# Fitting a nanobody to a mixed surface on a phage tail protein

A surface that mixes hydrocarbon, charge and exposed backbone poses a problem of balance, since each group gives up its water on different terms. The site studied here, on a phage tail protein from Candidatus Chloroploca, presented aliphatic side chains and arginines on its strands, beside a loop bearing glutamate, phenylalanine and glycine.

Target sequence: MAYRKLPNPFANVRYLVEVDGVPRGVFGSCSGLEVEHRHVEFYFGPDAIDLFDVYSPNHEERVILAEGIALDDMLPEWEHANAEGHVERHDGSIVAIDEFGRPCARWRFHGAWPEHLESGGAVGDRRRRIESVELICDDIRMN

Starting nanobody (VHH) sequence: DVQLVESGGGLVQPGGSLRLSCAASESIKNIPTMAWYRQGPGEQRELVAVILLEVYSNYADSVKGRFTISRDNAKNMVYLLMSNLRPEDTAVYYCNRNDEGPWGQGTQVTVSS

Every structure and binding outcome below was computed from a modelled interface, not measured. Numbering is sequential along each chain and follows no antibody scheme.

At the start, the binder's CDR2 lay against the target's strands and reached its E99–P103 loop, which CDR1, CDR3 and framework residue L47 also touched. Each mutation was made in the binder and compared with the baseline, the best design up to that point.

## 1. V55T

Our model estimated that V55T diminished binding. In CDR2, V55 had rested against target I69, whereas the variant could not be placed reliably. Threonine keeps valine's shape but trades a methyl for a hydroxyl, which suggests that polarity was unwelcome beside the isoleucine.

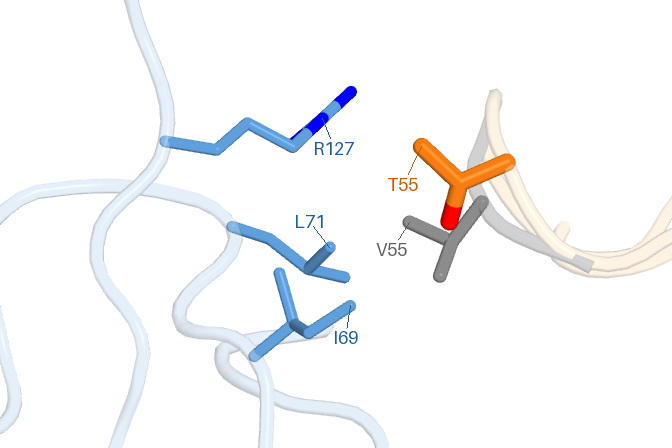
V55T laid onto the earlier design's pose, with the old side chain gray, the new one orange, and target I69, L71 and R127 blue. Each close-up shows one of several predicted models, with close polar atoms joined by dashes; the text goes by what most predictions agree on, which may be fewer bonds.

## 2. L52R

For L52R, the predicted result was a large loss of binding. CDR2 residue L52 had lain against target V26 and I97, and no dependable pose survived the mutation. Burying a charge against these aliphatic groups was probably too costly.

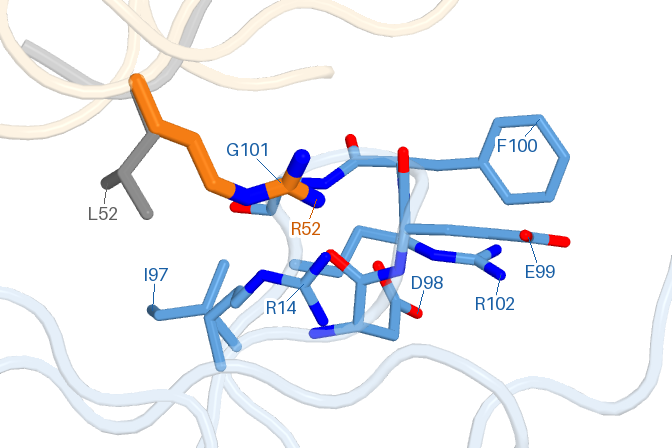
L52R laid onto the earlier design's pose, with target R14 and I97 through R102.

## 3. V50M

All told, V50M was predicted to bind more strongly, and it became the baseline. This CDR2 position kept its contact with target F100 and added G101, plausibly through methionine's longer, flexible reach. Elsewhere, binder V55 gained target V26, while binder N58 stopped packing against target E99 and binder N98 lost its hydrogen bond to the target G101 backbone.

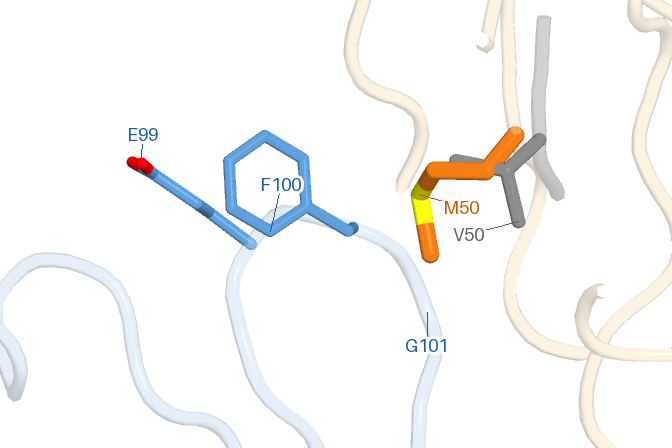
V50M with target E99, F100 and G101.

## 4. V55Y

The V55Y variant was modelled as binding far less tightly than the baseline. Valine had been nestled among target V26, I69 and L71, but tyrosine yielded no convincing arrangement. Its long, hydroxyl-tipped ring may have been too bulky for this nonpolar patch.

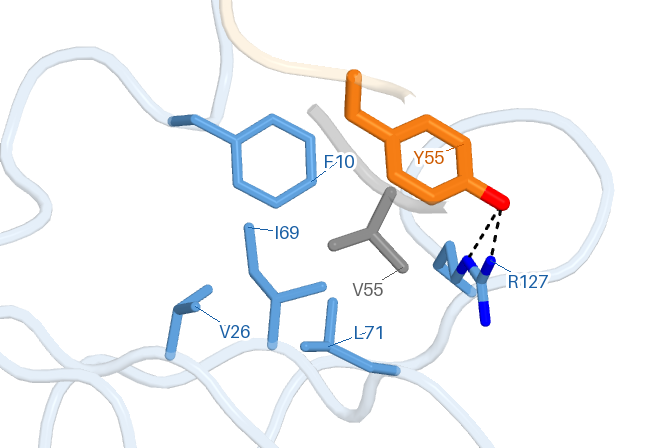
V55Y with target F10, V26, I69, L71 and R127.

## 5. P32L

In the calculations, P32L appeared to compromise binding severely. Leucine still touched target L16, as the CDR1 proline had, but the binder shifted and its N30 lost contact with target P23. Proline's restricted backbone may have held the loop in a shape that served both contacts.

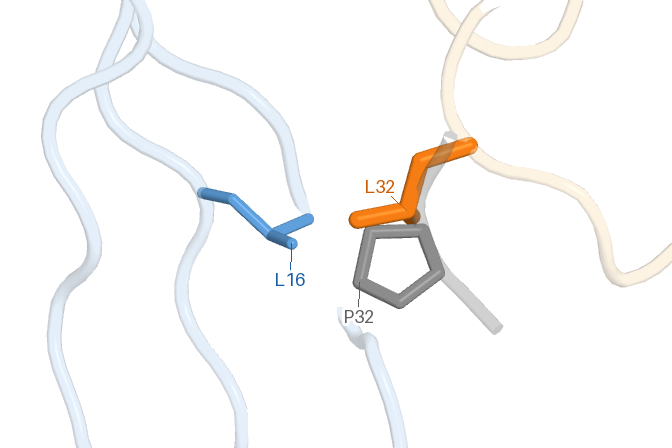
P32L with target L16.

## 6. E54R

Our model estimated that E54R sharply diminished binding. CDR2 residue E54 only grazed target L71 and R127 in this baseline, so packing alone hardly explained why the variant found no reliable pose. It had formed a salt bridge with R127 in the starting design, however, which makes repulsion between the arginines a plausible cause.

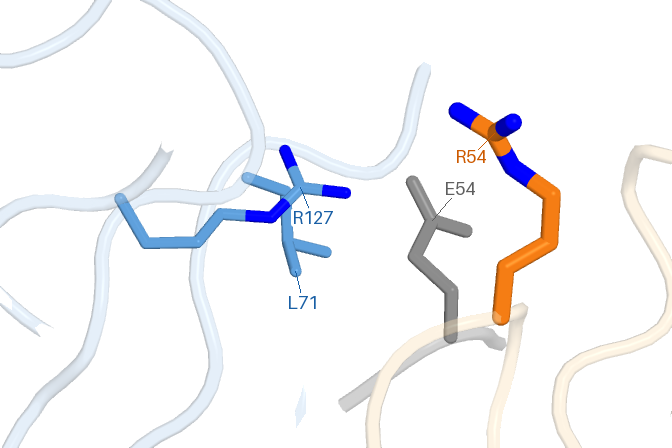
E54R with target L71 and R127.

## 7. Y56T

For Y56T, the computed result was a large loss relative to the baseline. The CDR2 tyrosine had leaned against target R14, and with threonine the binder's placement became uncertain. An aromatic ring offers arginine a broad face that a short, branched side chain probably could not supply.

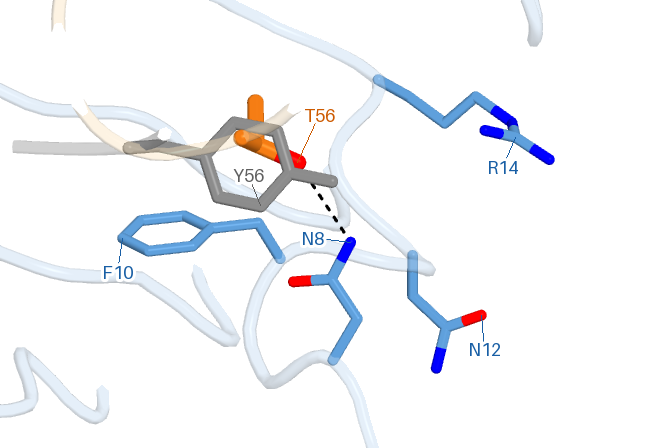
Y56T with target N8, F10, N12 and R14.

## 8. L53F

Overall, L53F was predicted to bind more strongly, and it joined V50M in the baseline. Leucine at this CDR2 position had touched target P23 and L71, and phenylalanine kept both while extending to L16 and V26. Wider coverage of nonpolar surface apparently outweighed the loss of contact between binder M50 and target G101.

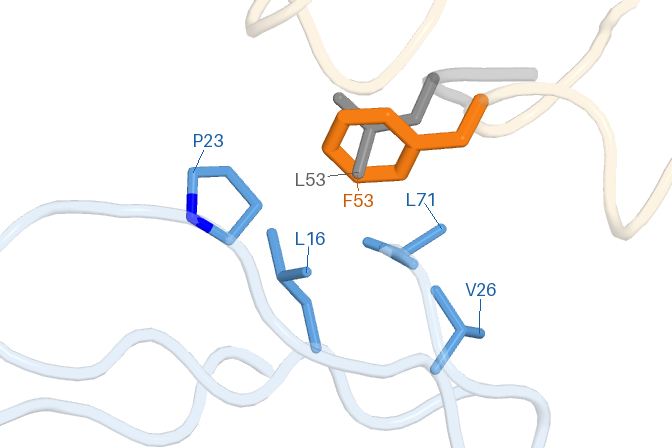
L53F with target L16, P23, V26 and L71.

## 9. N98Q

The N98Q variant was expected to bind about as tightly as the baseline, and was not adopted. In CDR3, N98 had by now settled against target R102 and hydrogen-bonded to its backbone. The longer glutamine lay against target P103 instead, seemingly an even exchange.

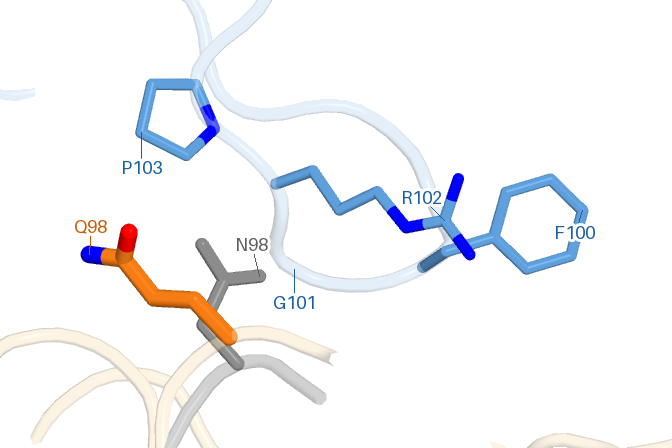
N98Q with target F100, G101, R102 and P103.

## 10. L52F

In the model, L52F appeared to compromise binding. The ring kept leucine's contacts with target V26 and I97 but exchanged R14 for L16, and the pose moved. Binder Y56 gained target E99 and a hydrogen bond to the target D98 backbone, and binder N58 reached target F100. Against this, binder P32 and N98 lost their packing with target L16 and R102, respectively. The extra bulk seems to have forced a poorer overall fit.

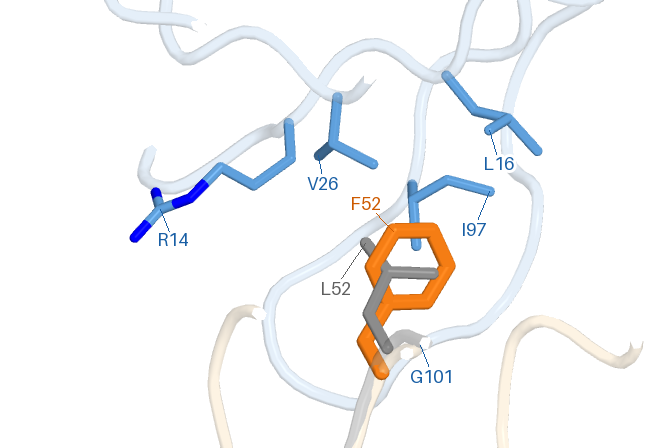
L52F with target R14, L16, V26, I97 and G101.

## 11. N98D

Our model estimated that N98D diminished binding. Aspartate lost asparagine's hydrogen bond to the target R102 backbone and only brushed that residue, despite their opposite charges. An amide, which glutamine had preserved, can donate a hydrogen bond and is easier to bury than a carboxylate, and either property may have mattered.

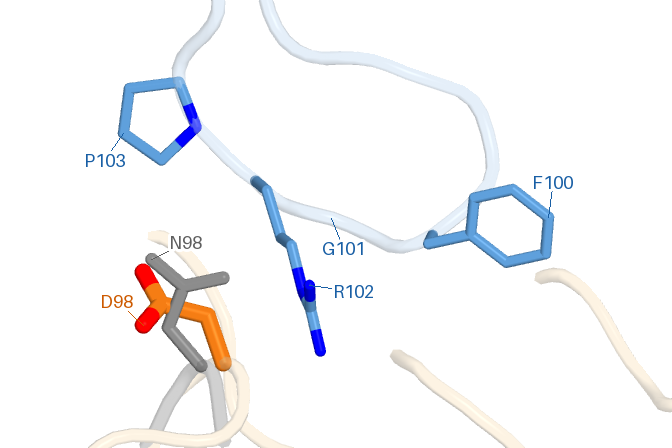
N98D with target F100, G101, R102 and P103.

## 12. L52Q

For L52Q, the predicted result was a steep loss of binding. Leucine had sat among target R14, V26 and I97, while glutamine gave no trustworthy pose. Because glutamine is neutral, polarity even without charge seemed poorly tolerated here.

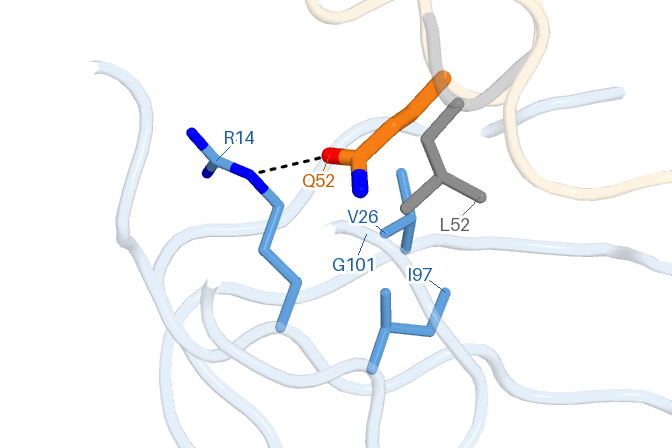
L52Q with target R14, V26, I97 and G101.

## 13. T33V

All told, T33V was predicted to bind more weakly. In CDR1, T33 had both touched target G101 and hydrogen-bonded to its backbone. Valine, nearly identical in shape, retained only the packing, which points to the hydroxyl as the useful feature.

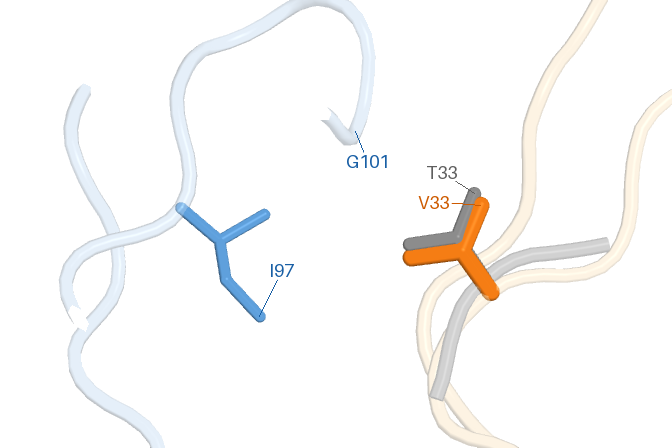
T33V with target I97 and G101.

## 14. E54R

Made in the baseline that now carried F53, E54R was again modelled as binding far less tightly. This time the glutamate had held a clear salt bridge to target R127, and the variant once more lacked a credible pose. The result strengthened the case for charge complementarity at this position.

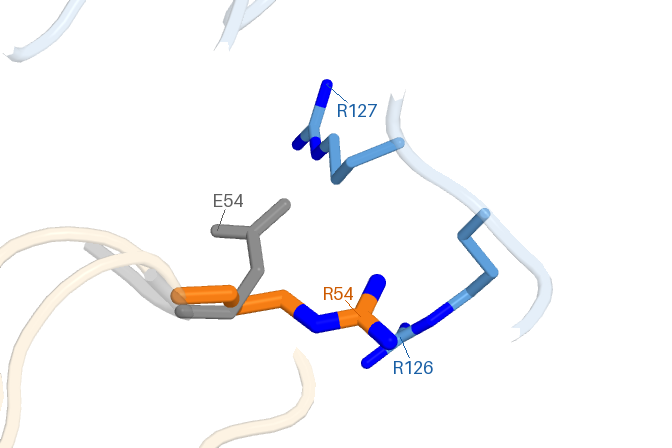
E54R laid onto the earlier design's pose, with target R126 and R127.

## 15. M50H

In the calculations, M50H appeared to weaken binding. Histidine kept methionine's contact with target F100 and added a hydrogen bond to the target E99 backbone. The binder shifted, though, and its Y56 replaced its V55 against target V26. The new bond perhaps failed to repay the cost of accommodating a rigid, polar ring.

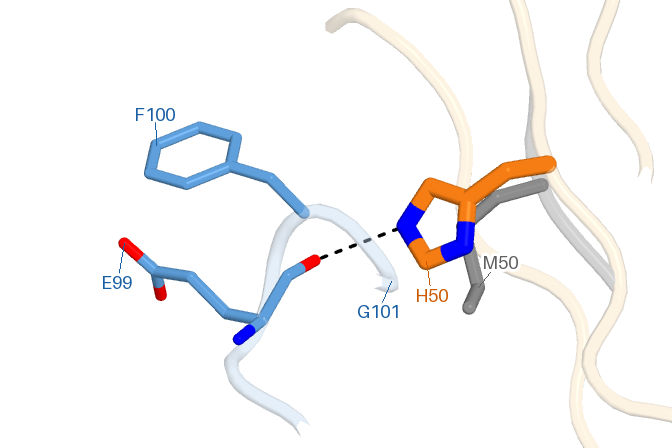
M50H with target E99, F100 and G101.

## 16. T33L

Our model estimated that T33L greatly diminished binding. Threonine's packing and backbone hydrogen bond at target G101 gave way to an unresolved pose. Like valine, leucine lacks the hydroxyl, and its greater size probably added crowding against the target loop.

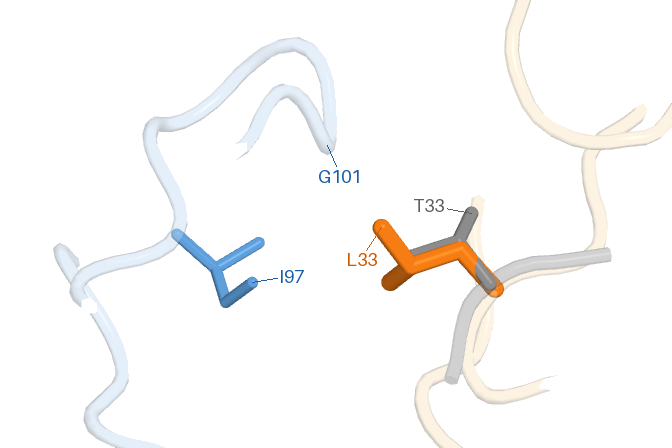
T33L with target I97 and G101.

## 17. V55L

For V55L, the predicted result was a gain in binding, and the mutation was carried forward. Leucine touched target V26 and I69 just as valine had, but the pose adjusted and binder Y56 also reached V26. A modest aliphatic extension may have improved the fit without threonine's polarity or tyrosine's bulk.

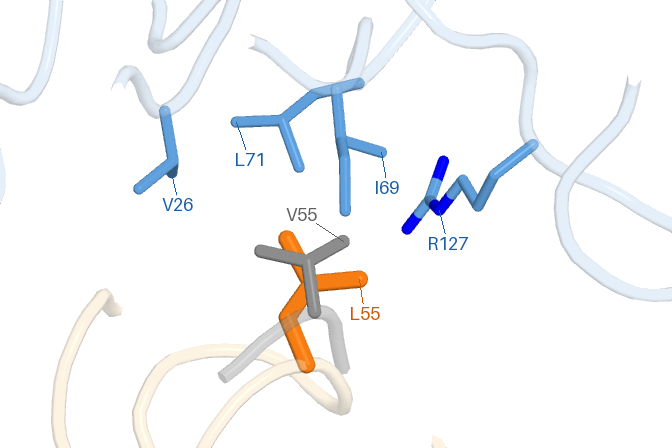
V55L with target V26, I69, L71 and R127.

## 18. F53H

Overall, F53H was predicted to bind much more weakly. Phenylalanine had spanned target L16, P23, V26 and L71, whereas histidine left the binder without a well-defined position. Since leucine had also served here, the patch seemed to need hydrophobicity more than a ring as such.

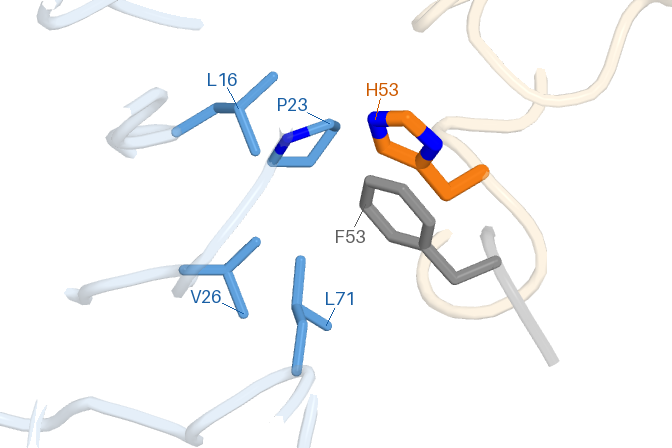
F53H with target L16, P23, V26 and L71.

## The resulting design

The best design was V50M+L53F+V55L. It was predicted to bind far better than the starting nanobody, and its interface was modelled with confidence.

Final sequence: DVQLVESGGGLVQPGGSLRLSCAASESIKNIPTMAWYRQGPGEQRELVAMILFELYSNYADSVKGRFTISRDNAKNMVYLLMSNLRPEDTAVYYCNRNDEGPWGQGTQVTVSS

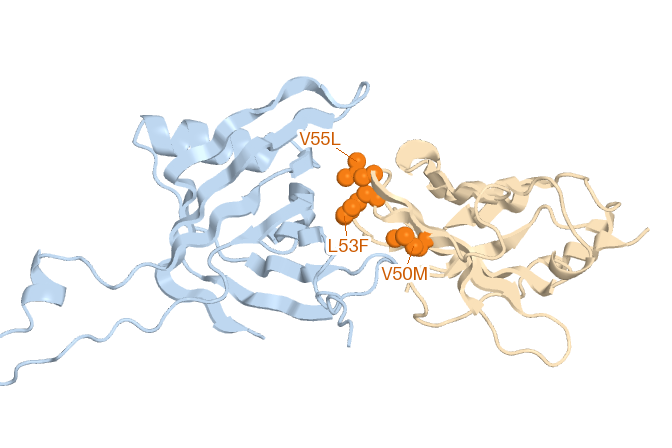
The whole final complex, with the target pale blue, the binder pale orange, and the mutated side chains M50, F53 and L55 as orange spheres.

## What this target asks of a binder

The predictions favored a hydrophobic CDR2 core with side chains of well-matched size. Binder F53 covered target L16, P23, V26 and L71, binder L55 met target V26 and I69, and binder L52 lay against target R14 and I97. Flexible M50 joined framework L47 against target F100.

Around this core they favored an acid at binder position 54 opposite target R127, tyrosine at 56 against target R14, and proline at 32 beside target L16. The backbone of the target loop was best served by a small hydroxyl-bearing residue at binder position 33 and a neutral amide at 98. Binder N30, L47 and N58 also made contacts but were never varied.

The predictions disfavored polar side chains at 52, 53 and 55, the larger rings tried at 52 and 55, and histidine at 50. They also argued against positive charge at 54, aspartate at 98, threonine at 56, leucine at 32, and loss of the hydroxyl at 33, especially with added bulk.